# Reshaping a minibinder against a PhnB-like protein

The starting design is a 65-residue minibinder that lays five β-strands against its target, a PhnB-like domain-containing protein from Pseudomonadota.

Target sequence: MKISHYLYFNGNCAEAMTFYAELLGGKLEIMTYAQIPSDPDMPPLSEADKTKVAHSQLMHNGERLLNASDSLPAFCSEGGFQPMQGFQVAINVDTLAEGERIFRALSEGGQVQMPFAETFWAKGFGIVTDRFGTPWQVNAELQSY

Starting binder: GELIFLSEKSQKVGDKRIILRKYIMDGTKYFLVLVRDKDGNERLVIIYILYPDGIFIQINVPWDQ

Predicted complex (target, then binder):
């Protein structure tokens, strides 16, 4: 059994996924809406939507880390695009130094809910919503207790 | 009902080919978006569904496996 994550952005998916690829490492693949052949029965694609991401995947060491796309207005509910909420993407890393590096990068332009600090379950732990709206928790050196 | 093939379009993007396959079953239209790599392997990445009443759905499919 495999479980995977699919994130939805509001037009900045390419920028977000490029940032995650640089930060976490791995191979990023992106397909834009313009790259999909058109059909008369499908809703027309606006100029603004052509460069948005229809599908993307970040792979690391043969493992799928993240999938993501941009939501288009035609597929949003009447309330429009909703911010990511009700979950966090958890990153567990082996070293405090790597955890500090990742947390600092995610914090740039974002909103920190819990500053990165030692807890009884991890040498470093923090909670941040990054500048793209993705909610993260970062654990470095999980502790037995 | 029976799934009936209607058409296929594709375009090359780098060393890959993006394919749109169109089907119909019981008045509902299905648009499968596939990516074919340089080795000929195809992966389904999006399903669009167009219902007879005009409702249009996008289903994002994780790339392969």
């Amino acid at each position: 059994m495999k479980i995977s994550h699919y994130l939805y952005f509001n037009g900045n998916c390419a920028e977000a996924m490029t940032f995650y690829a640089e930060l976490l490492g791995g191979k990023l693949e992106i397909m834009t809406y313009a790259q999909i052949p058109s059909d008369p029965d499908m809703p027309p694609l606006s100029e603004a939507d052509k460069t948005k991401v229809a599908h993307s995947q970040l792979m690391h060491n043969g493992e799928r880390l993240l999938n993501a796309s941009d939501s288009l207005p035609a597929f949003c509910s009447e309330g429009g695009f909703q911010p990511m909420q009700g979950f966090q993407v958890a990153i567990n890393v082996d070293t405090l130094a790597e955890g500090e590096r990742i947390f600092r990068a995610l914090s740039e332009g974002g909103q920190v809910q819990m500053p990165f600090a030692e807890t009884f379950w991890a040498k470093g732990f923090g909670i941040v919503t990054d500048r793209f709206g993705t909610p993260w928790q970062v654990n470095a050196e999980l502790q037995s207790y | 009902g029976e799934l009936i093939f209607l058409s296929e379009k594709s375009q090359k993007v780098g060393d890959k080919r993006i394919i749109l396959r169109k089907y119909i079953m019981d008045g509902t239209k299905y648009f499968l978006v596939l990516v074919r790599d340089k080795d000929g392997n195809e992966r389904l990445v999006i399903i669009y569904i167009l219902y007879p009443d005009g409702i249009f759905i996008q289903i994002n499919v994780p790339w392969d496996q």

The binder's first three strands meet the target loop running from I36 to P43, with I18 and V33 resting on the target's nearby M31. Binder lysines K22 and K29 pair with the loop's aspartates. Further along, binder Y48 and F56 lie against target M42 and F75, while binder Q58 and N60 hydrogen-bond to target Y33 and Y8, respectively.

Every structure and outcome here comes from a computer prediction, not an experiment. Each variant is built on the running best and compared with it.

## I18V and D64E

Computed binding holds steady with I18V and D64E. On strand 2, the smaller valine loses target Q35 but keeps M31 and P37, which may be the contacts that matter. Either acid at binder position 64 only grazes target R64. The start remains the running best.

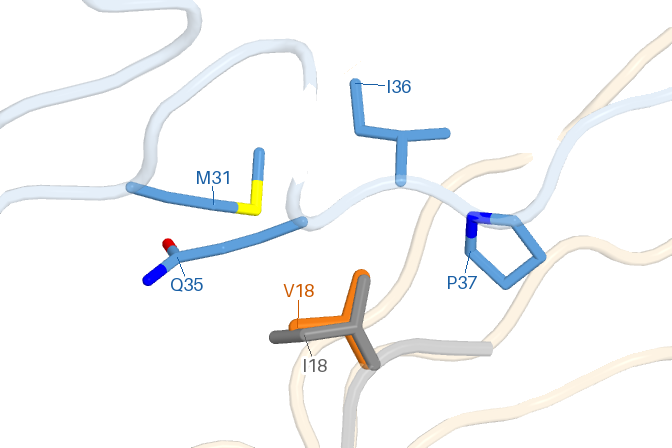
I18V beside target M31, Q35, I36 and P37, with the old side chain gray, the new one orange and target residues blue. In every panel, a dashed line is a polar contact in that particular model; the discussion ignores those that don't recur across predictions.

## S7K and V33L

The S7K and V33L variant is expected to be a weaker binder. Position 7 hardly reaches the target either way. Leucine on strand 3 still meets target M31 and I36, but neighboring binder residues L20, F31 and V45 each lose a contact, suggesting that the extra bulk disturbs the fit.

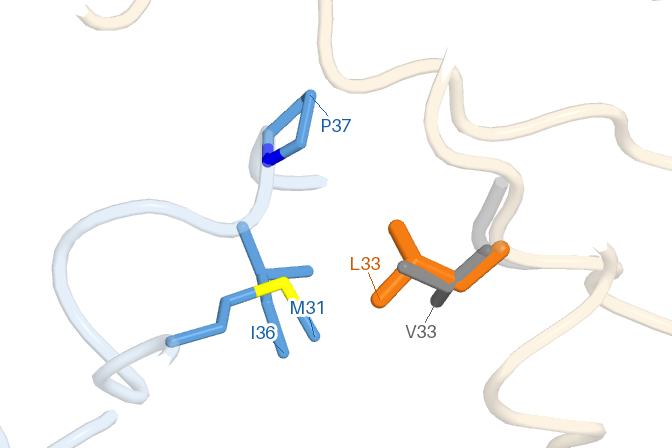
V33L with target M31, I36 and P37.

## F56L and V61M

Together, F56L and V61M are predicted to be harmless, but are not kept. Leucine on strand 5 covers target M42, P43 and F75 as phenylalanine did, so this hydrophobic patch may not require a ring. Binder position 61 stays on the fringe.

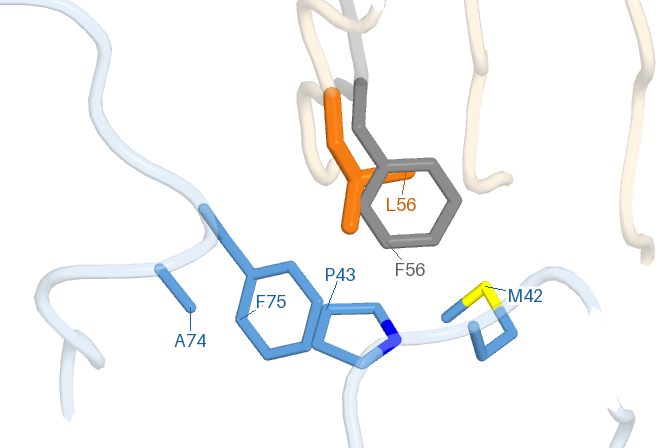
F56L among target M42, P43, A74 and F75.

## K22N and F31L

With K22N and F31L, computed binding goes down sharply. Binder K22 had formed salt bridges to target D39 and D41, while F31 lay against both and M42. Losing charge and ring together plausibly loosens the hold on this loop, but the variant's placement is too uncertain to read new contacts.

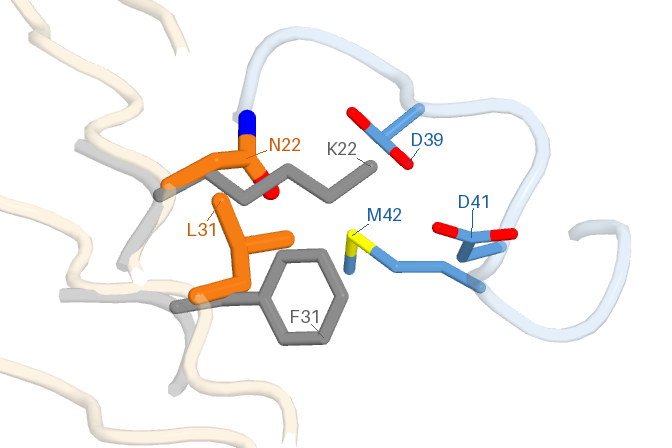
F31L and K22N near target D39, D41 and M42, with the variant overlaid on the earlier design's pose.

## Q11N and W63E

Q11N with W63E comes out ahead in the prediction and becomes the running best. The shorter amide on strand 1 keeps its hydrogen bond to the backbone of target Q35, giving up the one to A34. In the binder's tail, tryptophan had only brushed target R64; glutamate lies against target H55 and Q57, and its backbone hydrogen-bonds to R64. That closer fit may explain the gain, though the changes are not tested separately.

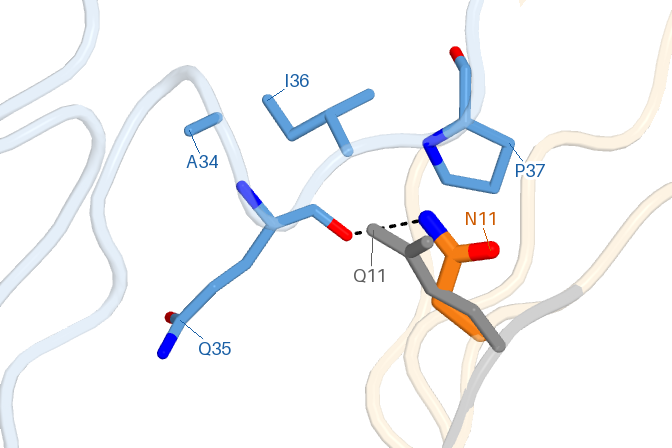
Q11N alongside target A34, Q35, I36 and P37.

## Q58H and P62M

Q58H and P62M leave computed binding about level. Histidine on strand 5 stays against target Y33 and F75 but loses the hydrogen bond to Y33. Methionine in the tail reaches beyond target Y6 to S4, H5, R64 and N67, while binder E63 slips off H55 and Q57. Gains and losses may cancel, and neither change is kept.

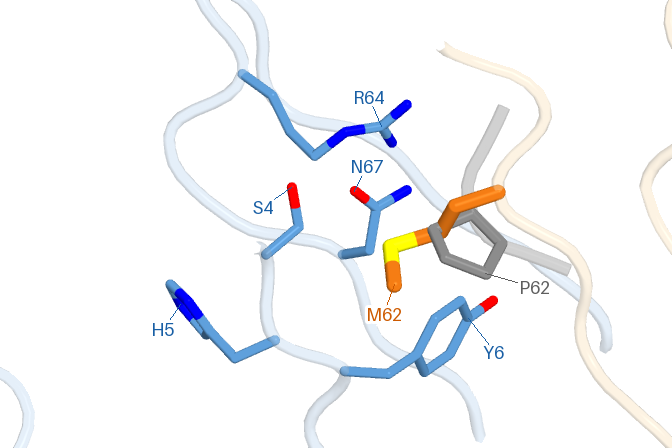
P62M with target S4, H5, Y6, R64 and N67.

## S7H and V33N

The pairing of S7H and V33N is predicted to be harmful. Binder position 7 again scarcely meets target D39, and asparagine touches the same target M31 and I36 as valine. The contacts offer no explanation, though a polar amide is probably a poor partner for those greasy side chains.

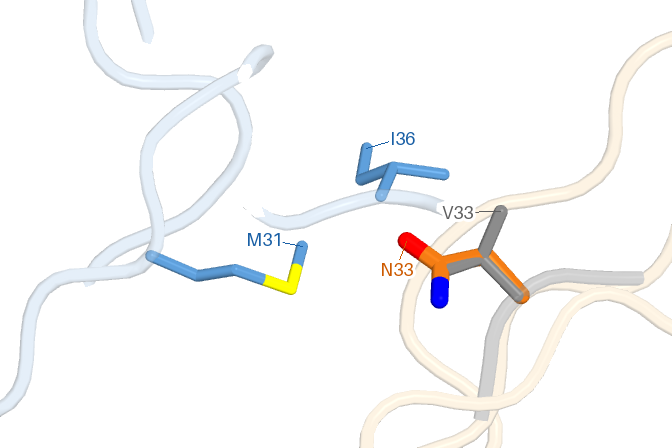
V33N next to target M31 and I36.

## Y48W and F56Y

Y48W plus F56Y comes out roughly even in the prediction. Tryptophan on strand 4 adds target Y33 and I36 to M42 and F75, while tyrosine trades target M42 for A74. Binder L20 and F31 each lose a contact on the target loop. The larger rings seem tolerated without benefit, so the running best stands.

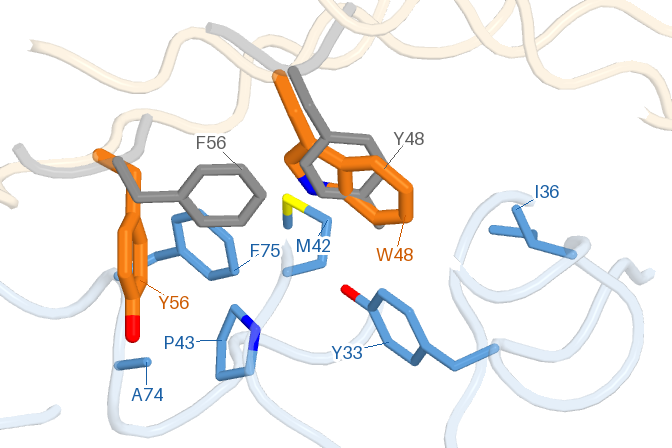
Y48W and F56Y amid target Y33, I36, M42, P43, A74 and F75.

## N60F and E63Y

Computed binding falls with N60F and E63Y. Binder N60 had been hydrogen-bonding to target Y6 and the backbone of A54; phenylalanine lies against Y6, Y8 and S69 but its ring cannot make those bonds. Tyrosine at 63 gives up target H55 and Q57 and barely reaches R64. Either loss could be responsible.

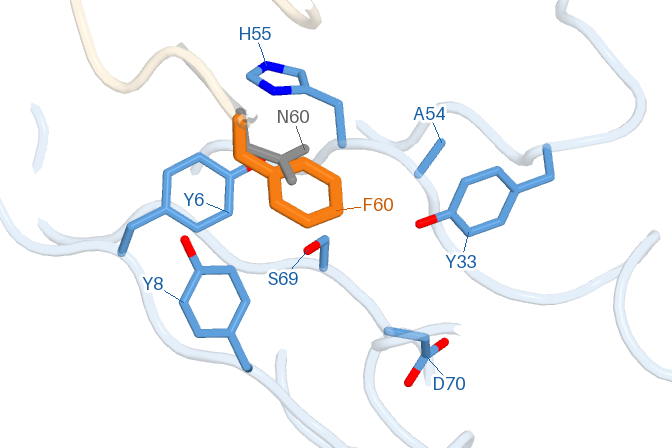
N60F surrounded by target Y6, Y8, Y33, A54, H55, S69 and D70.

## P62F and Q65A

P62F and Q65A make no real predicted difference and are set aside. Phenylalanine extends from target Y6 to S4, R64 and N67, and binder D64 gains a salt bridge to target K2. As with methionine, binder E63 leaves target H55 and Q57, perhaps offsetting this. Alanine at 65 loses only a glancing contact.

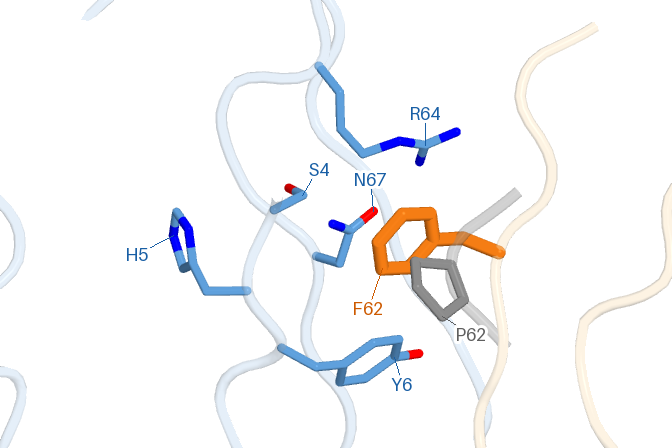
P62F with target S4, H5, Y6, R64 and N67.

## I18L and V45S

A design carrying I18L and V45S is expected to be a weaker binder. Leucine keeps target M31, Q35 and I36 but loses P37, which valine had held. Serine on strand 4 keeps target H55 but leaves M31. Thinner hydrophobic cover at either spot is a reasonable explanation.

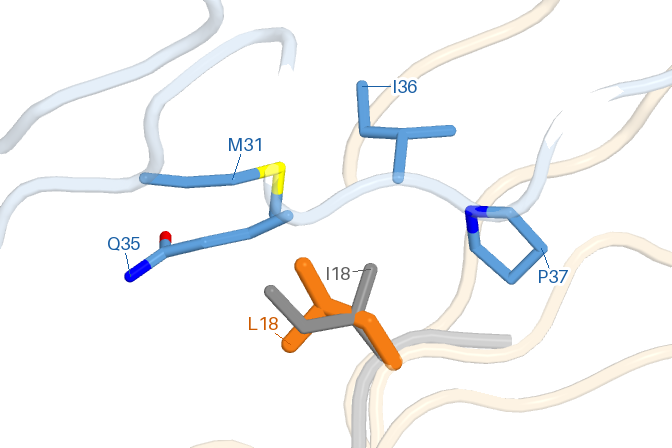
I18L against target M31, Q35, I36 and P37.

## R43Q and Y48F

Computed binding goes up with R43Q and Y48F, and both are carried forward. Without its hydroxyl, the binder's ring at 48 adds target I36 to M42 and F75, a nonpolar setting that should suit phenylalanine. Glutamine at 43, also on strand 4, gives up arginine's salt bridge to target E29 and finds no stable partner. Elsewhere, binder E63 gains a hydrogen bond to target N67.

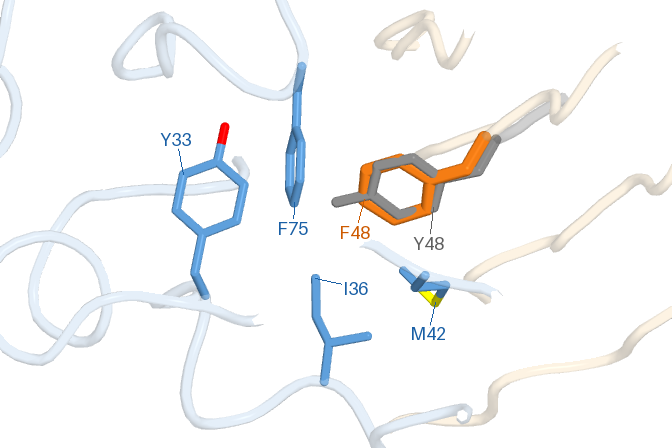
Y48F among target Y33, I36, M42 and F75.

## I55T and P62L

I55T and P62L are predicted to be helpful, giving a new running best. Leucine adds target R64 and N67 to proline's Y6 contact. Binder Q43 now hydrogen-bonds to target Q57 and binder D64 touches target K2, though binder I46 and E63 leave target H55. Position 55 of the binder has no lasting target contact before or after. Since methionine and phenylalanine also reached further from 62 without a predicted gain, leucine's fit or an indirect threonine effect may be at work.

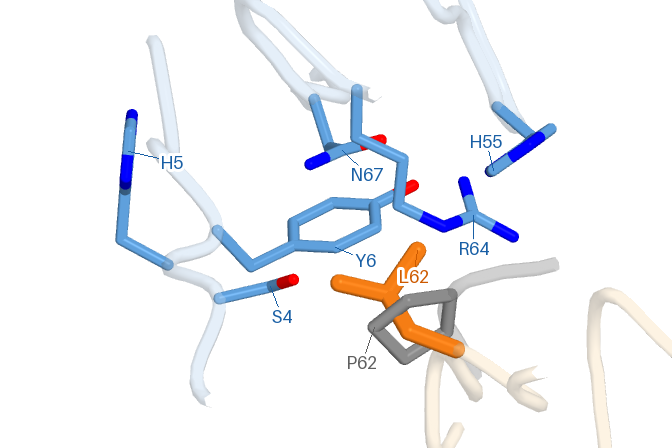
P62L with target S4, H5, Y6, H55, R64 and N67.

## K29L and F31V

The K29L and F31V variant comes out behind in the prediction. On strand 3, leucine still touches target D41 but cannot form lysine's salt bridge. Valine retains only target M42, losing D39 and D41. A new bridge from binder K9 to target D39 apparently fails to compensate.

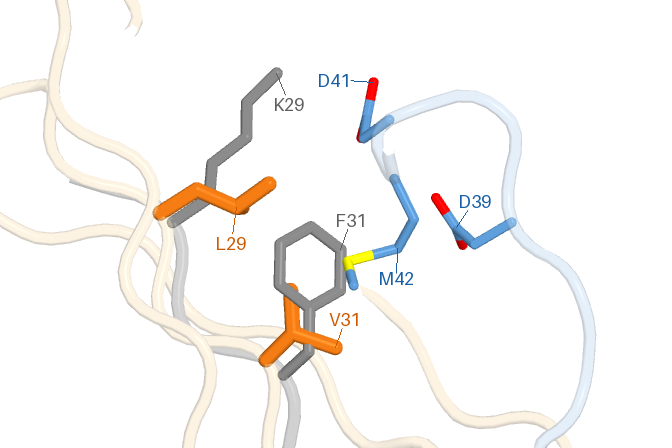
F31V and K29L facing target D39, D41 and M42.

## S10T and L20F

With S10T and L20F, the design is expected to be a weaker binder. Position 10 only skims target P37 either way. Phenylalanine on strand 2 adds target I36 and D39 to P37 and M42, yet binder E63 loses its backbone bond to target R64. The bigger ring might shift how the binder sits.

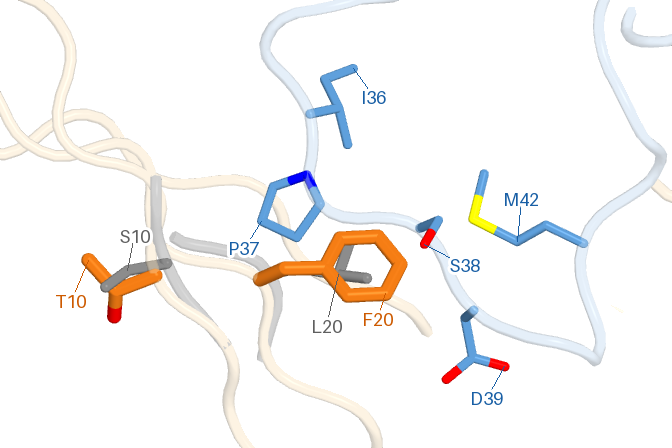
S10T and L20F along target I36, P37, S38, D39 and M42.

## K16A and Q58V

K16A and Q58V send computed binding down. Alanine on strand 2 removes the salt bridge to target E29. Valine keeps target F75 but leaves Y33 entirely. Histidine at 58 had lost only the hydrogen bond, in a variant predicted to be neutral, so the missing Y33 packing or the lost charge seems the likelier cause.

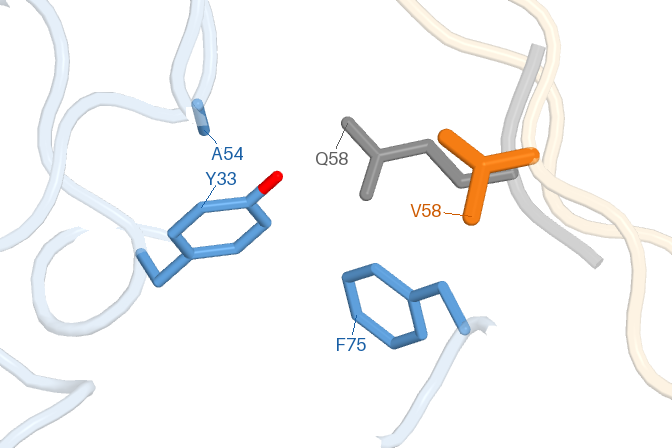
Q58V near target Y33, A54 and F75.

## N11I and D64Y

In combination, N11I and D64Y are predicted to be harmful. Isoleucine lies against target Q35 and P37 but cannot hydrogen-bond to the Q35 backbone as both amides did. Tyrosine in the tail adds target S4 and R64 to K2 and hydrogen-bonds to S4. Those gains may not repay the lost bond on strand 1.

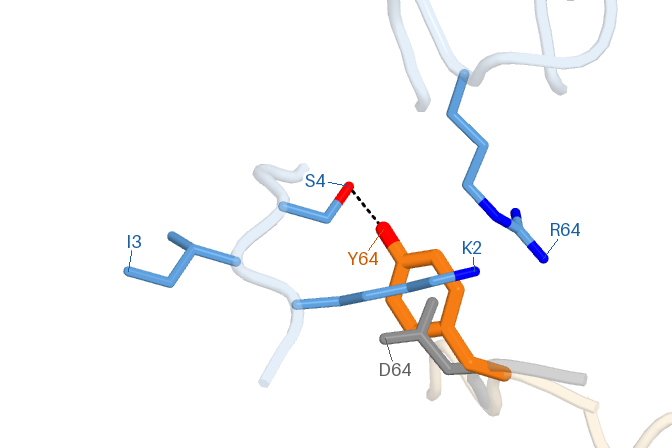
D64Y beside target K2, I3, S4 and R64.

## V33R and V45P

V33R with V45P comes out far behind in the prediction. Arginine keeps target I36 but leaves M31, as does binder I18. Proline loses target H55, and binder L44 moves onto M31 and H55 instead. This suggests a distorted sheet, which would fit proline's lack of a backbone NH and a charge placed against a hydrophobic patch.

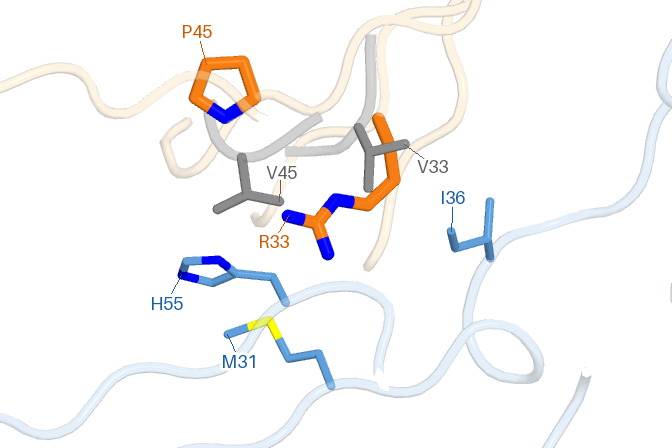
V33R and V45P with target M31, I36 and H55.

## F31M and N60R

Computed binding drops with F31M and N60R. Methionine holds target D41 and M42 but loses D39. Arginine trades hydrogen bonds to target Y6 and the A54 backbone for others to S69 and the D70 backbone. Either the missing ring or the rerouted bonds could account for the result.

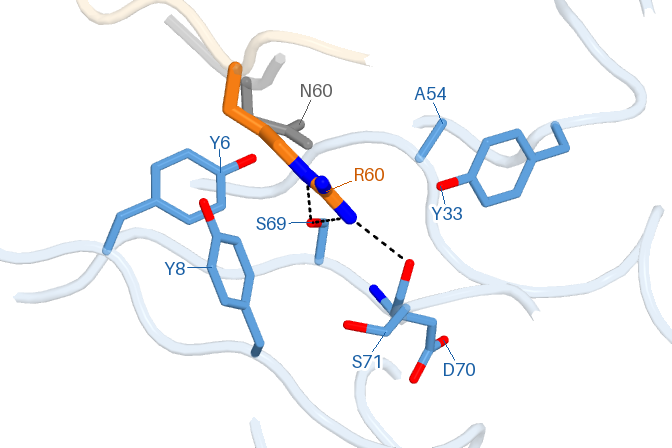
N60R among target Y6, Y8, Y33, A54, S69, D70 and S71.

## The final design

The overall best carries Q11N, R43Q, Y48F, I55T, P62L and W63E. It is expected to be a much stronger binder than the start, and its interface is predicted with confidence.

Final binder: GELIFLSEKSNKVGDKRIILRKYIMDGTKYFLVLVRDKDGNEQLVIIFILYPDGTFIQINVLEDQ

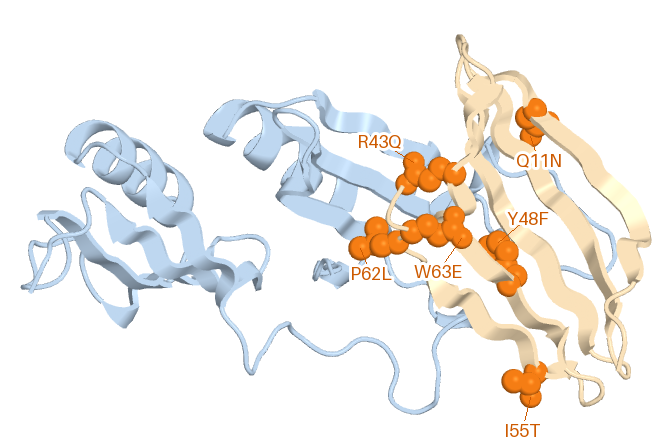
The whole final complex, with the target pale blue, the binder pale orange and side chains that differ from the start as orange spheres.

## What this target wants

Changes came in pairs, so preferences at single positions are inferences. At the target's acidic loop, the predictions favor binder lysines at 22 and 29, with F31 spanning target D39, D41 and M42. They also favor keeping binder K16 opposite target E29.

Around target M31, I36, P37 and H55, they favor modest hydrophobic side chains: isoleucine or valine at binder position 18, leucine at 20 and valines at 33 and 45. The target's M42 and F75 patch is more forgiving, with phenylalanine favored at binder position 48 and several large side chains tolerated at 56.

Small amides suit binder positions 11 and 60, where they hydrogen-bond to the target backbone, and position 58 should reach target Y33. In the binder's tail, L62 and E63 are the favored pair near target Y6 and R64.

The predictions argue against stripping the lysines or the ring at 31, enlarging 20 or 60, putting bulky or polar residues at 33, and placing serine or proline at 45. Touching more of the target is not enough by itself to raise computed binding.